# Reading a minibinder's interface with CheD

The target is CheD, a probable bacterial chemoreceptor glutamine deamidase: MTAPQPARREAPVTPAAPDAAPSPEQGRPLLAIRARDLVVGVADVKLASERGQRLITYALGSCLGIVIHDPVAGVAGLLHAMLPDSTIDRAKAAVNPAMFVDTGVPLLFRESYKLGAKKERIVVKVAGGAHAGATEDADQFQIGKRNFLMLRKLLWKNNVLLQAHDVGGCQTSRTMVVDVATGAVIIRSQGAETSL

The starting design is an 82-residue helical minibinder: GKRELLEYISDLIRSGREIEGLEVIGDVIRELAERFGNPADTRRLVKIYDRIIIYLFIVPDLEEALRLVREFADAAYEIINR

Folding the sequences together gives this model.
Amino acid sequence: MTAPQPARREAPVTPAAPDAAPSPEQGRPLLAIRARDLVVGVADVKLASERGQRLITYALGSCLGIVIHDPVAGVAGLLHAMLPDSTIDRAKAAVNPAMFVDTGVPLLFRESYKLGAKKERIVVKVAGGAHAGATEDADQFQIGKRNFLMLRKLLWKNNVLLQAHDVGGCQTSRTMVVDVATGAVIIRSQGAETSL
Amino acid sequence: GKRELLEYISDLIRSGREIEGLEVIGDVIRELAERFGNPADTRRLVKIYDRIIIYLFIVPDLEEALRLVREFADAAYEIINR
Repeated sequence: MTAPQPARREAPVTPAAPDAAPSPEQGRPLLAIRARDLVVGVADVKLASERGQRLITYALGSCLGIVIHDPVAGVAGLLHAMLPDSTIDRAKAAVNPAMFVDTGVPLLFRESYKLGAKKERIVVKVAGGAHAGATEDADQFQIGKRNFLMLRKLLWKNNVLLQAHDVGGCQTSRTMVVDVATGAVIIRSQGAETSL
Repeated sequence: GKRELLEYISDLIRSGREIEGLEVIGDVIRELAERFGNPADTRRLVKIYDRIIIYLFIVPDLEEALRLVREFADAAYEIINR
């Protein structure tokens, strides 16, 4: 089974890649991918510790992009979690803990320790968790809200700093880009970039 | 084309490879957002994507999930063909 990197799998889904950036009047420049970038797919987690690396995840609707950074060890990690609670499907959580916030966040931390991170130095930034409906009241399942609440519960119980967040909104999609060396986070959404 | 996209994602989902199917959907959303840049189109696609997640994992209903994959493929190709 092939890689988690977003690939142009044979699927005839898209036109040929454009050679040029979109016009300034109709869109923002595309996010240029670099050779050392690590793309984190849905229900996946990656850690990195080399200067010049970035961690990138796309299409954060109700899902959360959860970043950890240890500025002393120079370690960053990015988790793209879909669902709040492993009790939704314990068998899937056992096979893929990254799918759920409550199992994926501990996995993200444990993997960072292998690279020299220490819990007391780790700070967290998070984005995503959008509501599925046009208004919050129209969001019957509230997955985005539940994802963020689970994350906050875990961080509070473990005395871990939530340094910044860009969570919520209705029917929005976010791309998250993390600079591994600095822990700087850029959110791209709806034609704009913001720093966390 | 649209038929091939629909069948590819649907086959992944039917075979229990739901995460791979969702990865393809996410890739399509990213590519279309990057190429055409219309935030309203992106919101439409993300709405369908989030609903597919619901019917795959929260209120499991394979028939509804597959109907939503068709809705996604239709929406994606409306954007491409505009």

The site on CheD is built largely from loops. Helix 2 of the binder lies against target Ala43, Tyr58, Met82 and Met99. Helix 3 runs from target Gln190 and Gln171, past Ser62, to a nonpolar patch that includes Leu83, Ile88, Phe141 and Ile143.

All structures and binding effects described here are computed, and none has been measured. Each design is compared with its parent sequence, the best-ranked sequence up to that point, and every change is made in the binder.

## Helix 2 and the periphery

What does E23R do, reversing a charge on helix 2?

Prediction: Computed binding goes up sharply. Binder Glu23 only grazes target Gly41 and Val42, whereas Arg23 rests against Gly41 and hydrogen-bonds to the backbone of Val42 and Ala43, and the binder shifts position. The likely reason is that arginine can donate hydrogen bonds to backbone carbonyls, which glutamate cannot. This design becomes the parent sequence.

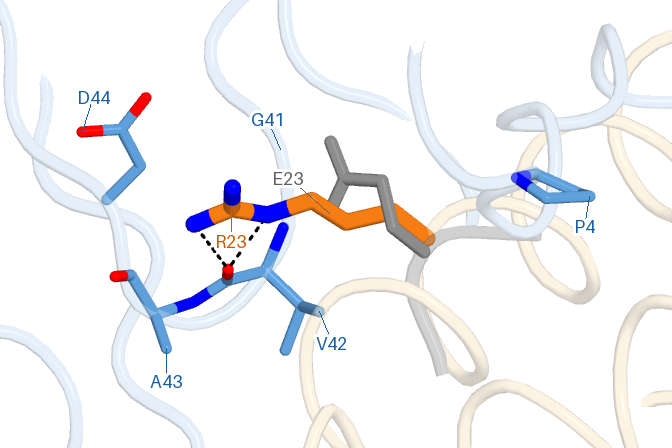
E23R beside target Gly41, Val42, Ala43 and Asp44, with the old side chain in gray, the new one in orange and target residues in blue. The close-ups each come from a single predicted structure, whose polar contacts are dashed; the text goes by what most predictions agree on, which may be fewer bonds.

How does Y77F, which removes a hydroxyl from helix 4, compare?

Prediction: Computed binding is about the same. Binder Tyr77 brushes target Val13, while Phe77 leans on target Pro15. Trading one contact near the target's N-terminus for another appears to matter little, and the parent sequence keeps Tyr77.

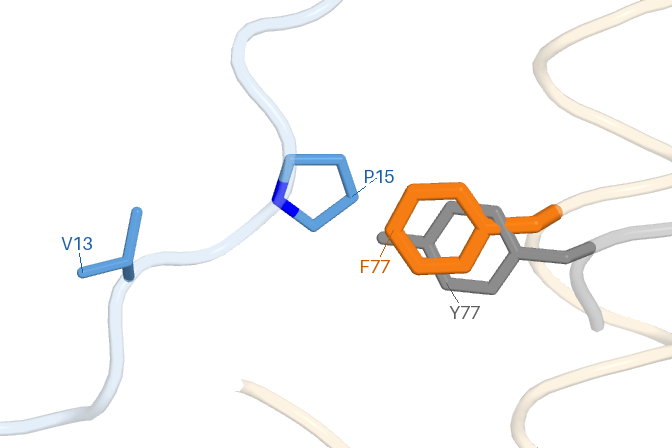
Y77F with target Val13 and Pro15.

What happens with R23M, which puts a long, uncharged side chain at position 23?

Prediction: This is a far poorer predicted binder. Met23 only skims target Val42, and the hydrogen bonds to the Val42 and Ala43 backbone are gone. The binder moves, its Arg35 meeting target Ala17 while its Asp50 loses packing against target Ser62. Methionine, like glutamate, lacks a side-chain donor, which suggests that hydrogen bonding counts for more than length here. Arg23 stays.

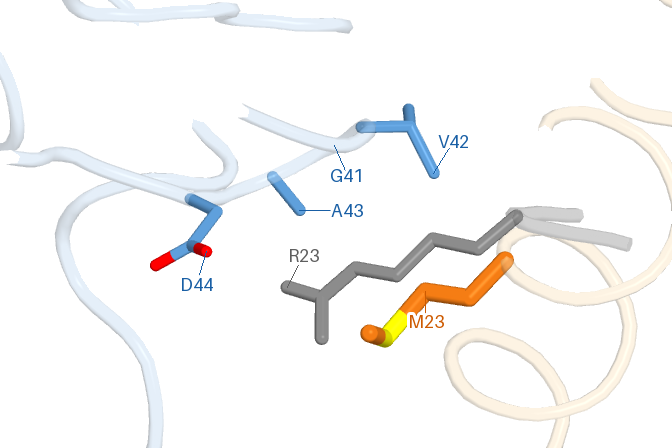
R23M with the target stretch from Gly41 to Asp44.

How does E20D/R35M/I54Q fare, with changes on helices 2 and 3?

Prediction: The result is a predicted loss. Binder position 20 has no lasting target contact with either residue. Arg35 lightly touches target Glu25, Arg28 and Leu30, whereas Met35 sits against Pro15. Gln54 still meets target Phe141, as Ile54 does, but the binder shifts and its Asp50 loses packing against target Ser62. A polar amide may suit the aromatic ring less well than isoleucine, though the changes cannot be separated. None is kept.

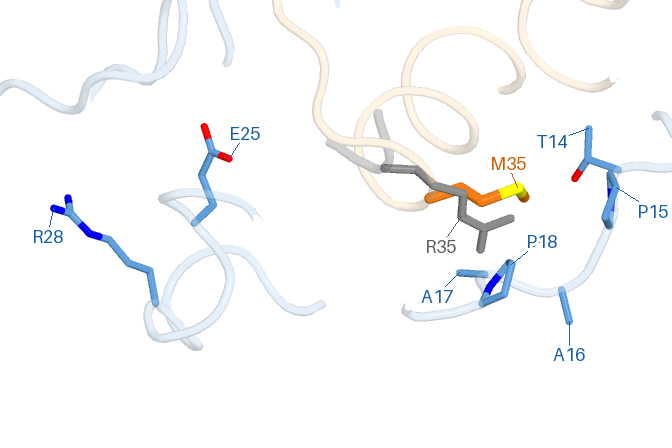
R35M with target Thr14 to Pro18, Glu25 and Arg28.

What follows from L5S/D27T/I80V, spread over helices 1, 2 and 4?

Prediction: There is no clear predicted gain or loss. In the parent sequence, Leu5 lies against target Pro12, Asp27 hydrogen-bonds to target Tyr58, and Ile80 grazes target Pro15. None of the replacements holds a steady contact, and the binder shifts. Even a modelled hydrogen bond can apparently be dispensable. The parent sequence stands.

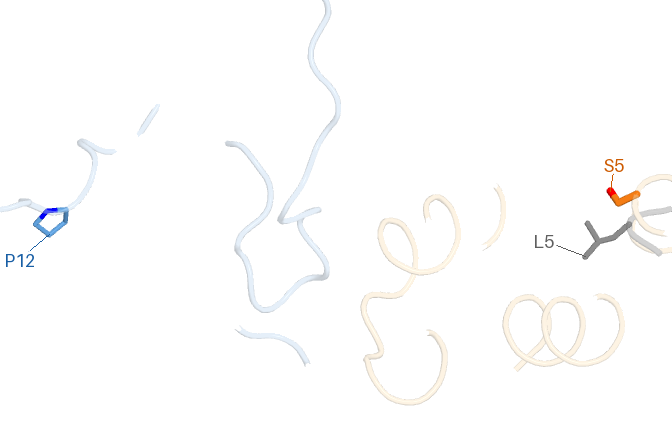
L5S with target Pro12.

## Around the target's Asp89 and Lys92

What is the effect of E18K, a charge reversal early in helix 2?

Prediction: Predicted binding holds level. Binder Glu18 forms a salt bridge with target Lys92, while Lys18 finds no regular partner. Elsewhere, binder Glu4 picks up a contact with target Pro12. Salt bridges often contribute little when water competes for both charges, which may be the case here. Glu18 is retained.

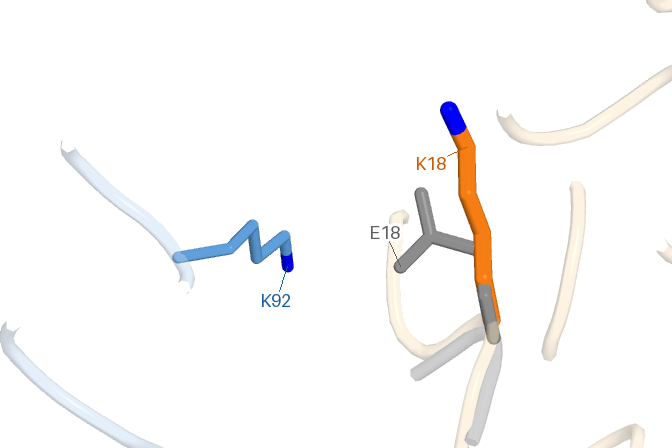
E18K with target Lys92.

And what of P60R, in the binder loop after helix 3?

Prediction: Predicted binding is stronger. Pro60 makes no sustained contact, but Arg60 hydrogen-bonds to the backbone of target Ile88 and forms a salt bridge with target Asp89. Its length and positive charge seem to extend the interface to polar groups at the rim of the nonpolar patch. The parent sequence now carries E23R/P60R.

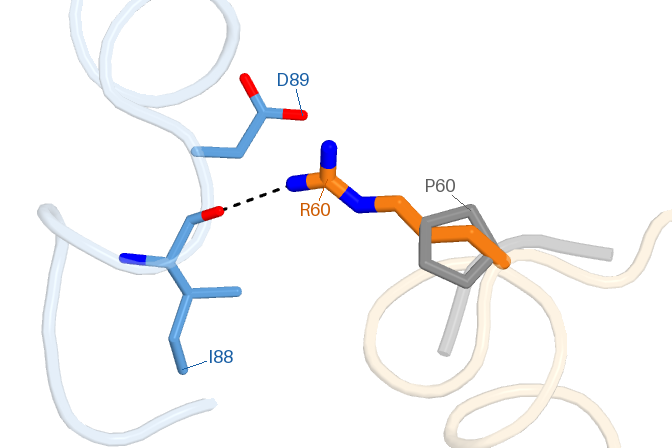
P60R with target Ile88 and Asp89.

## Helix 3 against Ser62 and Phe141

How does the design respond to D50S in the middle of helix 3?

Prediction: Computed binding goes down. Binder Asp50 nestles against target Gly61 and Ser62, hydrogen-bonding to both the backbone and side chain of Ser62, which Ser50 hardly reaches. Binder Lys47 gains a contact with target Gln171, but Arg23 and Tyr49 lose theirs with target Asp44 and Ala59, respectively. Serine is probably too short to replace a carboxylate that accepts hydrogen bonds from this loop. Asp50 stays.

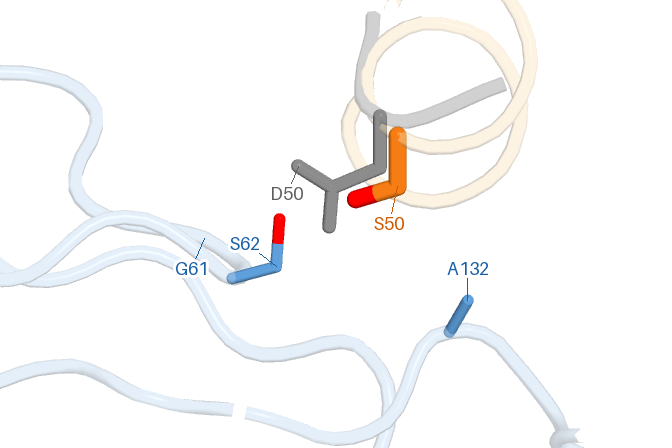
D50S with target Gly61, Ser62 and Ala132.

What does V59F do, placing an aromatic ring at the end of helix 3?

Prediction: It makes a poorer predicted binder. Phe59 contacts target Phe141, as Val59 does, but neighbouring binder Ile58 loses its hold on target Leu83 and Phe141, and binder Tyr49 parts from target Ala59. The larger ring may crowd a patch that smaller branched side chains already fill. The parent sequence keeps Val59.

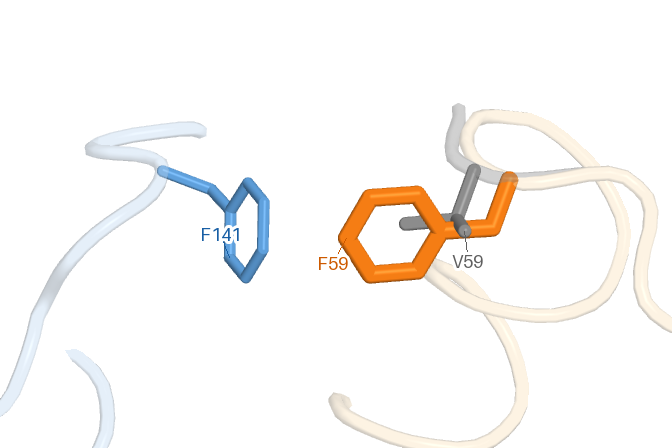
V59F with target Phe141.

## Helices 1 and 2 and their surroundings

Where does Y8E, an aromatic-to-acidic change on helix 1, leave the design?

Prediction: Computed binding is essentially unchanged. Binder Tyr8 rests on target Pro12, and Glu8 has no consistent contact. The pairing of ring and proline therefore seems to add little. The change is not carried forward.

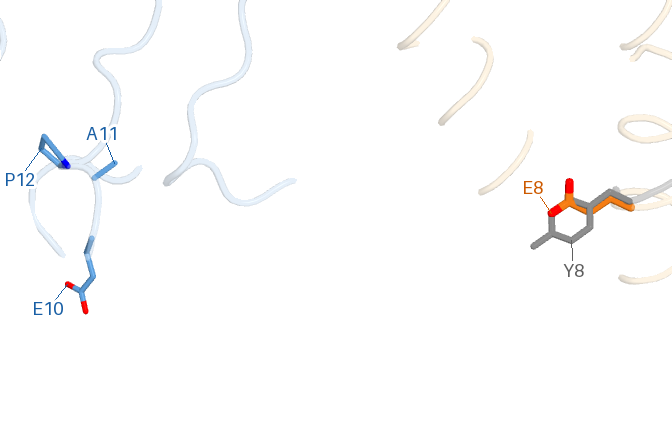
Y8E with target Glu10, Ala11 and Pro12.

What comes of R30V, which puts a short, branched residue on helix 2?

Prediction: Predicted binding is weaker. Val30 still touches target Tyr58, as Arg30 does, but binder Arg23 loses contact with target Asp44, and binder Ile29 and Tyr49 both lose target Ala59. Valine has less reach and favors helices less than arginine, and either could disturb the neighbouring packing. Arg30 remains.

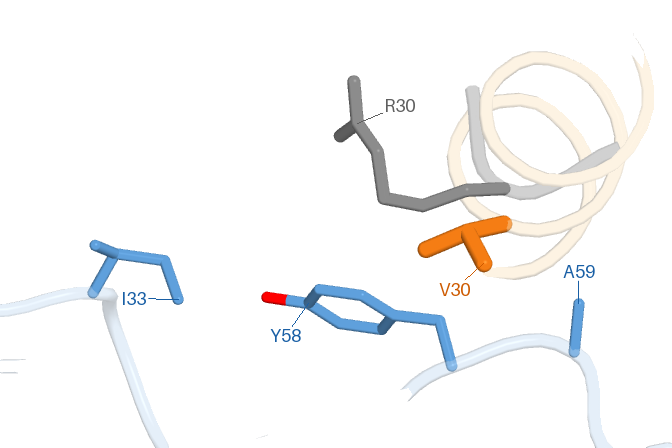
R30V with target Ile33, Tyr58 and Ala59.

How does E31R/R35A/T42D, which rearranges charges on helices 2 and 3, compare?

Prediction: The design is on a par with the parent sequence in computed binding. Binder Glu31 contacts and hydrogen-bonds to target Thr14, while Arg31 only brushes Pro15. Ala35 gives up the contact that Arg35 makes with target Pro18, and position 42 grazes target Ser173 with either residue. The binder shifts, and its Arg30 gains target Ile33. These effects may be small or may cancel, and the changes are set aside.

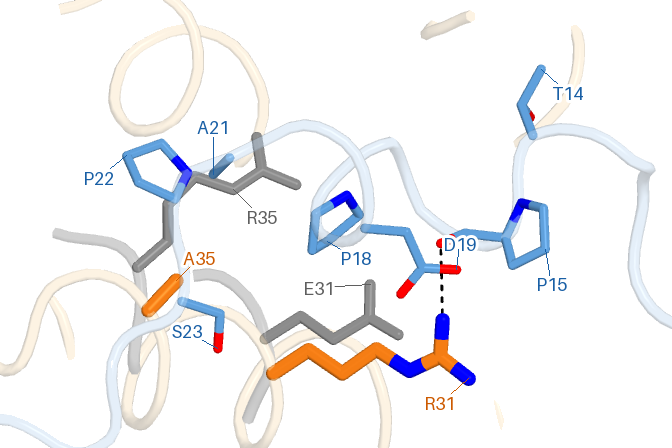
E31R/R35A with target residues including Thr14, Pro15 and Pro18.

What happens when Y8M/I19L/Y77H alters helices 1, 2 and 4 together?

Prediction: Computed binding falls. Met8 lacks the contact of Tyr8 with target Pro12, and position 77 has no steady partner before or after. Leu19 meets target Ala43, Met82 and Met99 just as Ile19 does, though binder Arg23 loses target Asp44. Leucine's different branching might alter the fit, but the contacts do not settle which change is responsible. The parent sequence stands.

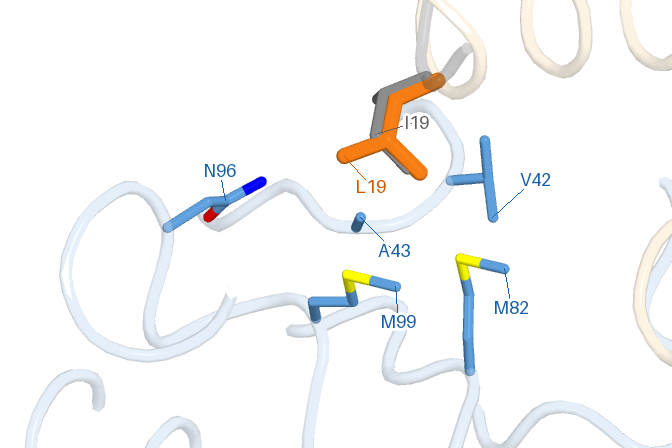
I19L with target Val42, Ala43, Met82, Asn96 and Met99.

What does R30P do within helix 2?

Prediction: It brings a predicted loss. Pro30 keeps the contact with target Tyr58, while binder Ile58, some way off, loses target Leu83. Proline lacks the backbone NH that a helix uses for hydrogen bonding. Like valine, it is also short and uncharged, so arginine's advantage could lie in helix stability, reach or charge. Arg30 is kept.

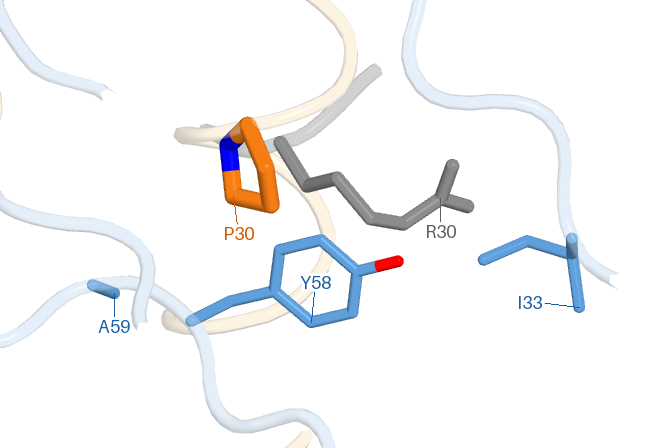
R30P with target Ile33, Tyr58 and Ala59.

How does L22M fare, exchanging one nonpolar side chain for another?

Prediction: Computed binding hardly moves. Binder Leu22 sits against target Met82, whereas Met22 makes only glancing contact with Val42 and Met82. Binder Lys47 meanwhile gains target Gln171. Position 22 seems to tolerate a looser nonpolar fit, and the parent sequence keeps leucine.

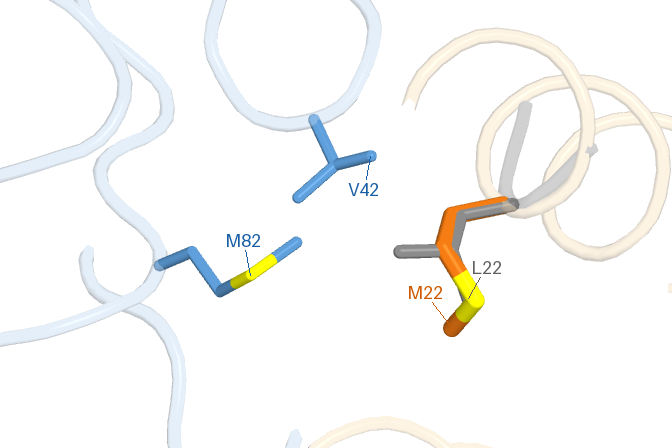
L22M with target Val42 and Met82.

What about Y8S, which puts a small polar residue on helix 1?

Prediction: Predicted binding stays much the same. Ser8 loses the contact that Tyr8 makes with target Pro12. This agrees with Y8E and suggests that the interface does not depend on that ring. The parent sequence is unchanged.

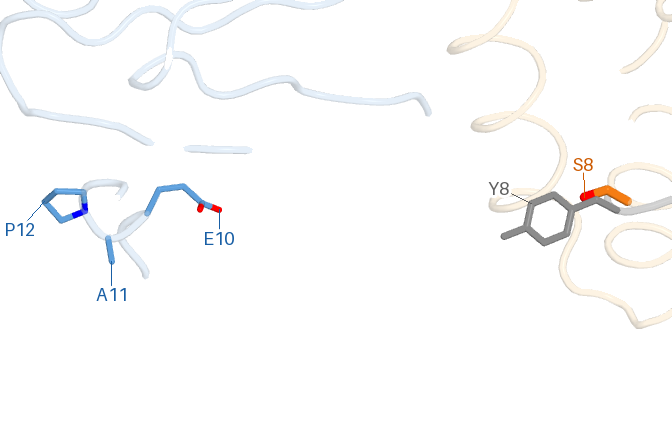
Y8S with target Glu10, Ala11 and Pro12.

## Helices 2 and 3 around Tyr58, Ala59 and Gln171

What is the outcome of G26Q/R43I/Y49K, across helices 2 and 3?

Prediction: This design is a better predicted binder. Where Gly26 has no stable contact, Gln26 fits against target Gly41, Val42 and Tyr58 and hydrogen-bonds to the backbone of Val42 and Tyr58. Ile43 keeps the contact of Arg43 with target Thr172 and adds Gln171 and Gln190. Lys49 lies against target Ala59, as Tyr49 does, and also hydrogen-bonds to its backbone.

The binder shifts, and its unchanged Lys47 gains hydrogen bonds to the backbone of target His131, Gly133 and Cys170. The added backbone bonding plausibly explains the predicted gain, but no single change can take the credit. All three are kept.

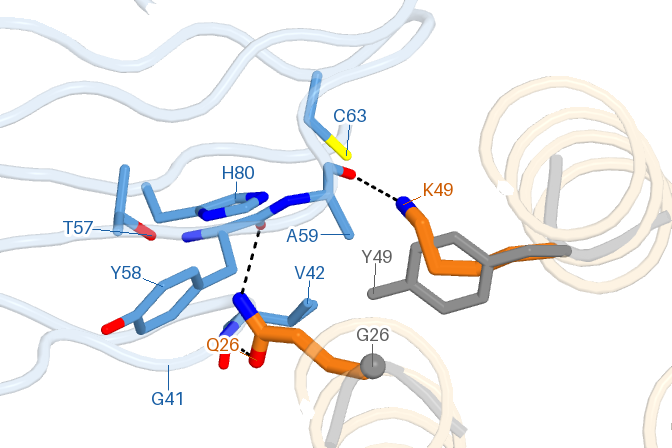
G26Q/Y49K with target residues including Gly41, Val42, Tyr58 and Ala59.

## The interface as a whole

The best design overall carries E23R/G26Q/R43I/Y49K/P60R and is a far better predicted binder than the start: GKRELLEYISDLIRSGREIEGLRVIQDVIRELAERFGNPADTIRLVKIKDRIIIYLFIVRDLEEALRLVREFADAAYEIINR

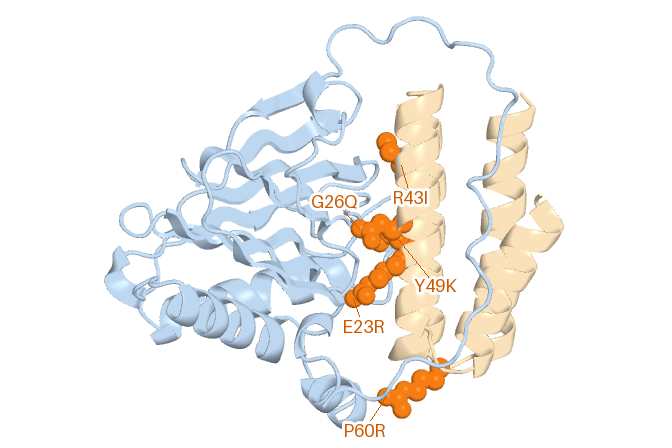
The final complex, with the target in pale blue, the binder in pale orange and side chains that differ from the start as orange spheres.

The predictions favor long hydrogen-bond donors that reach CheD's backbone. The clearest case is binder Arg23, facing target Val42 and Ala43, followed by Arg60, which also pairs with target Asp89. Binder Gln26 and Lys49 fit the pattern, although they are supported only as a group with Ile43, in a design where Lys47 bonds to the backbone too. Opposite target Ser62, the preference is for an acceptor, with aspartate favored over serine at position 50.

Nonpolar side chains supply much of the remaining modelled interface. Binder Ile19, Ile53 and Phe57 gather around target Met82, while Ile54, Ile58 and Val59 meet target Phe141. Of these, only Val59 is tested alone, and it is preferred to phenylalanine. Beside target Tyr58, arginine is favored at position 30.

The predictions argue against glutamate or methionine at binder position 23, valine or proline at 30, serine at 50 and a bulky ring at 59. They are largely indifferent to the salt bridge with target Lys92 and to contacts around target Pro12 and Pro15. What they favor is a binder that keeps the nonpolar packing of helices 2 and 3 and surrounds it with polar side chains long enough to reach the target's backbone.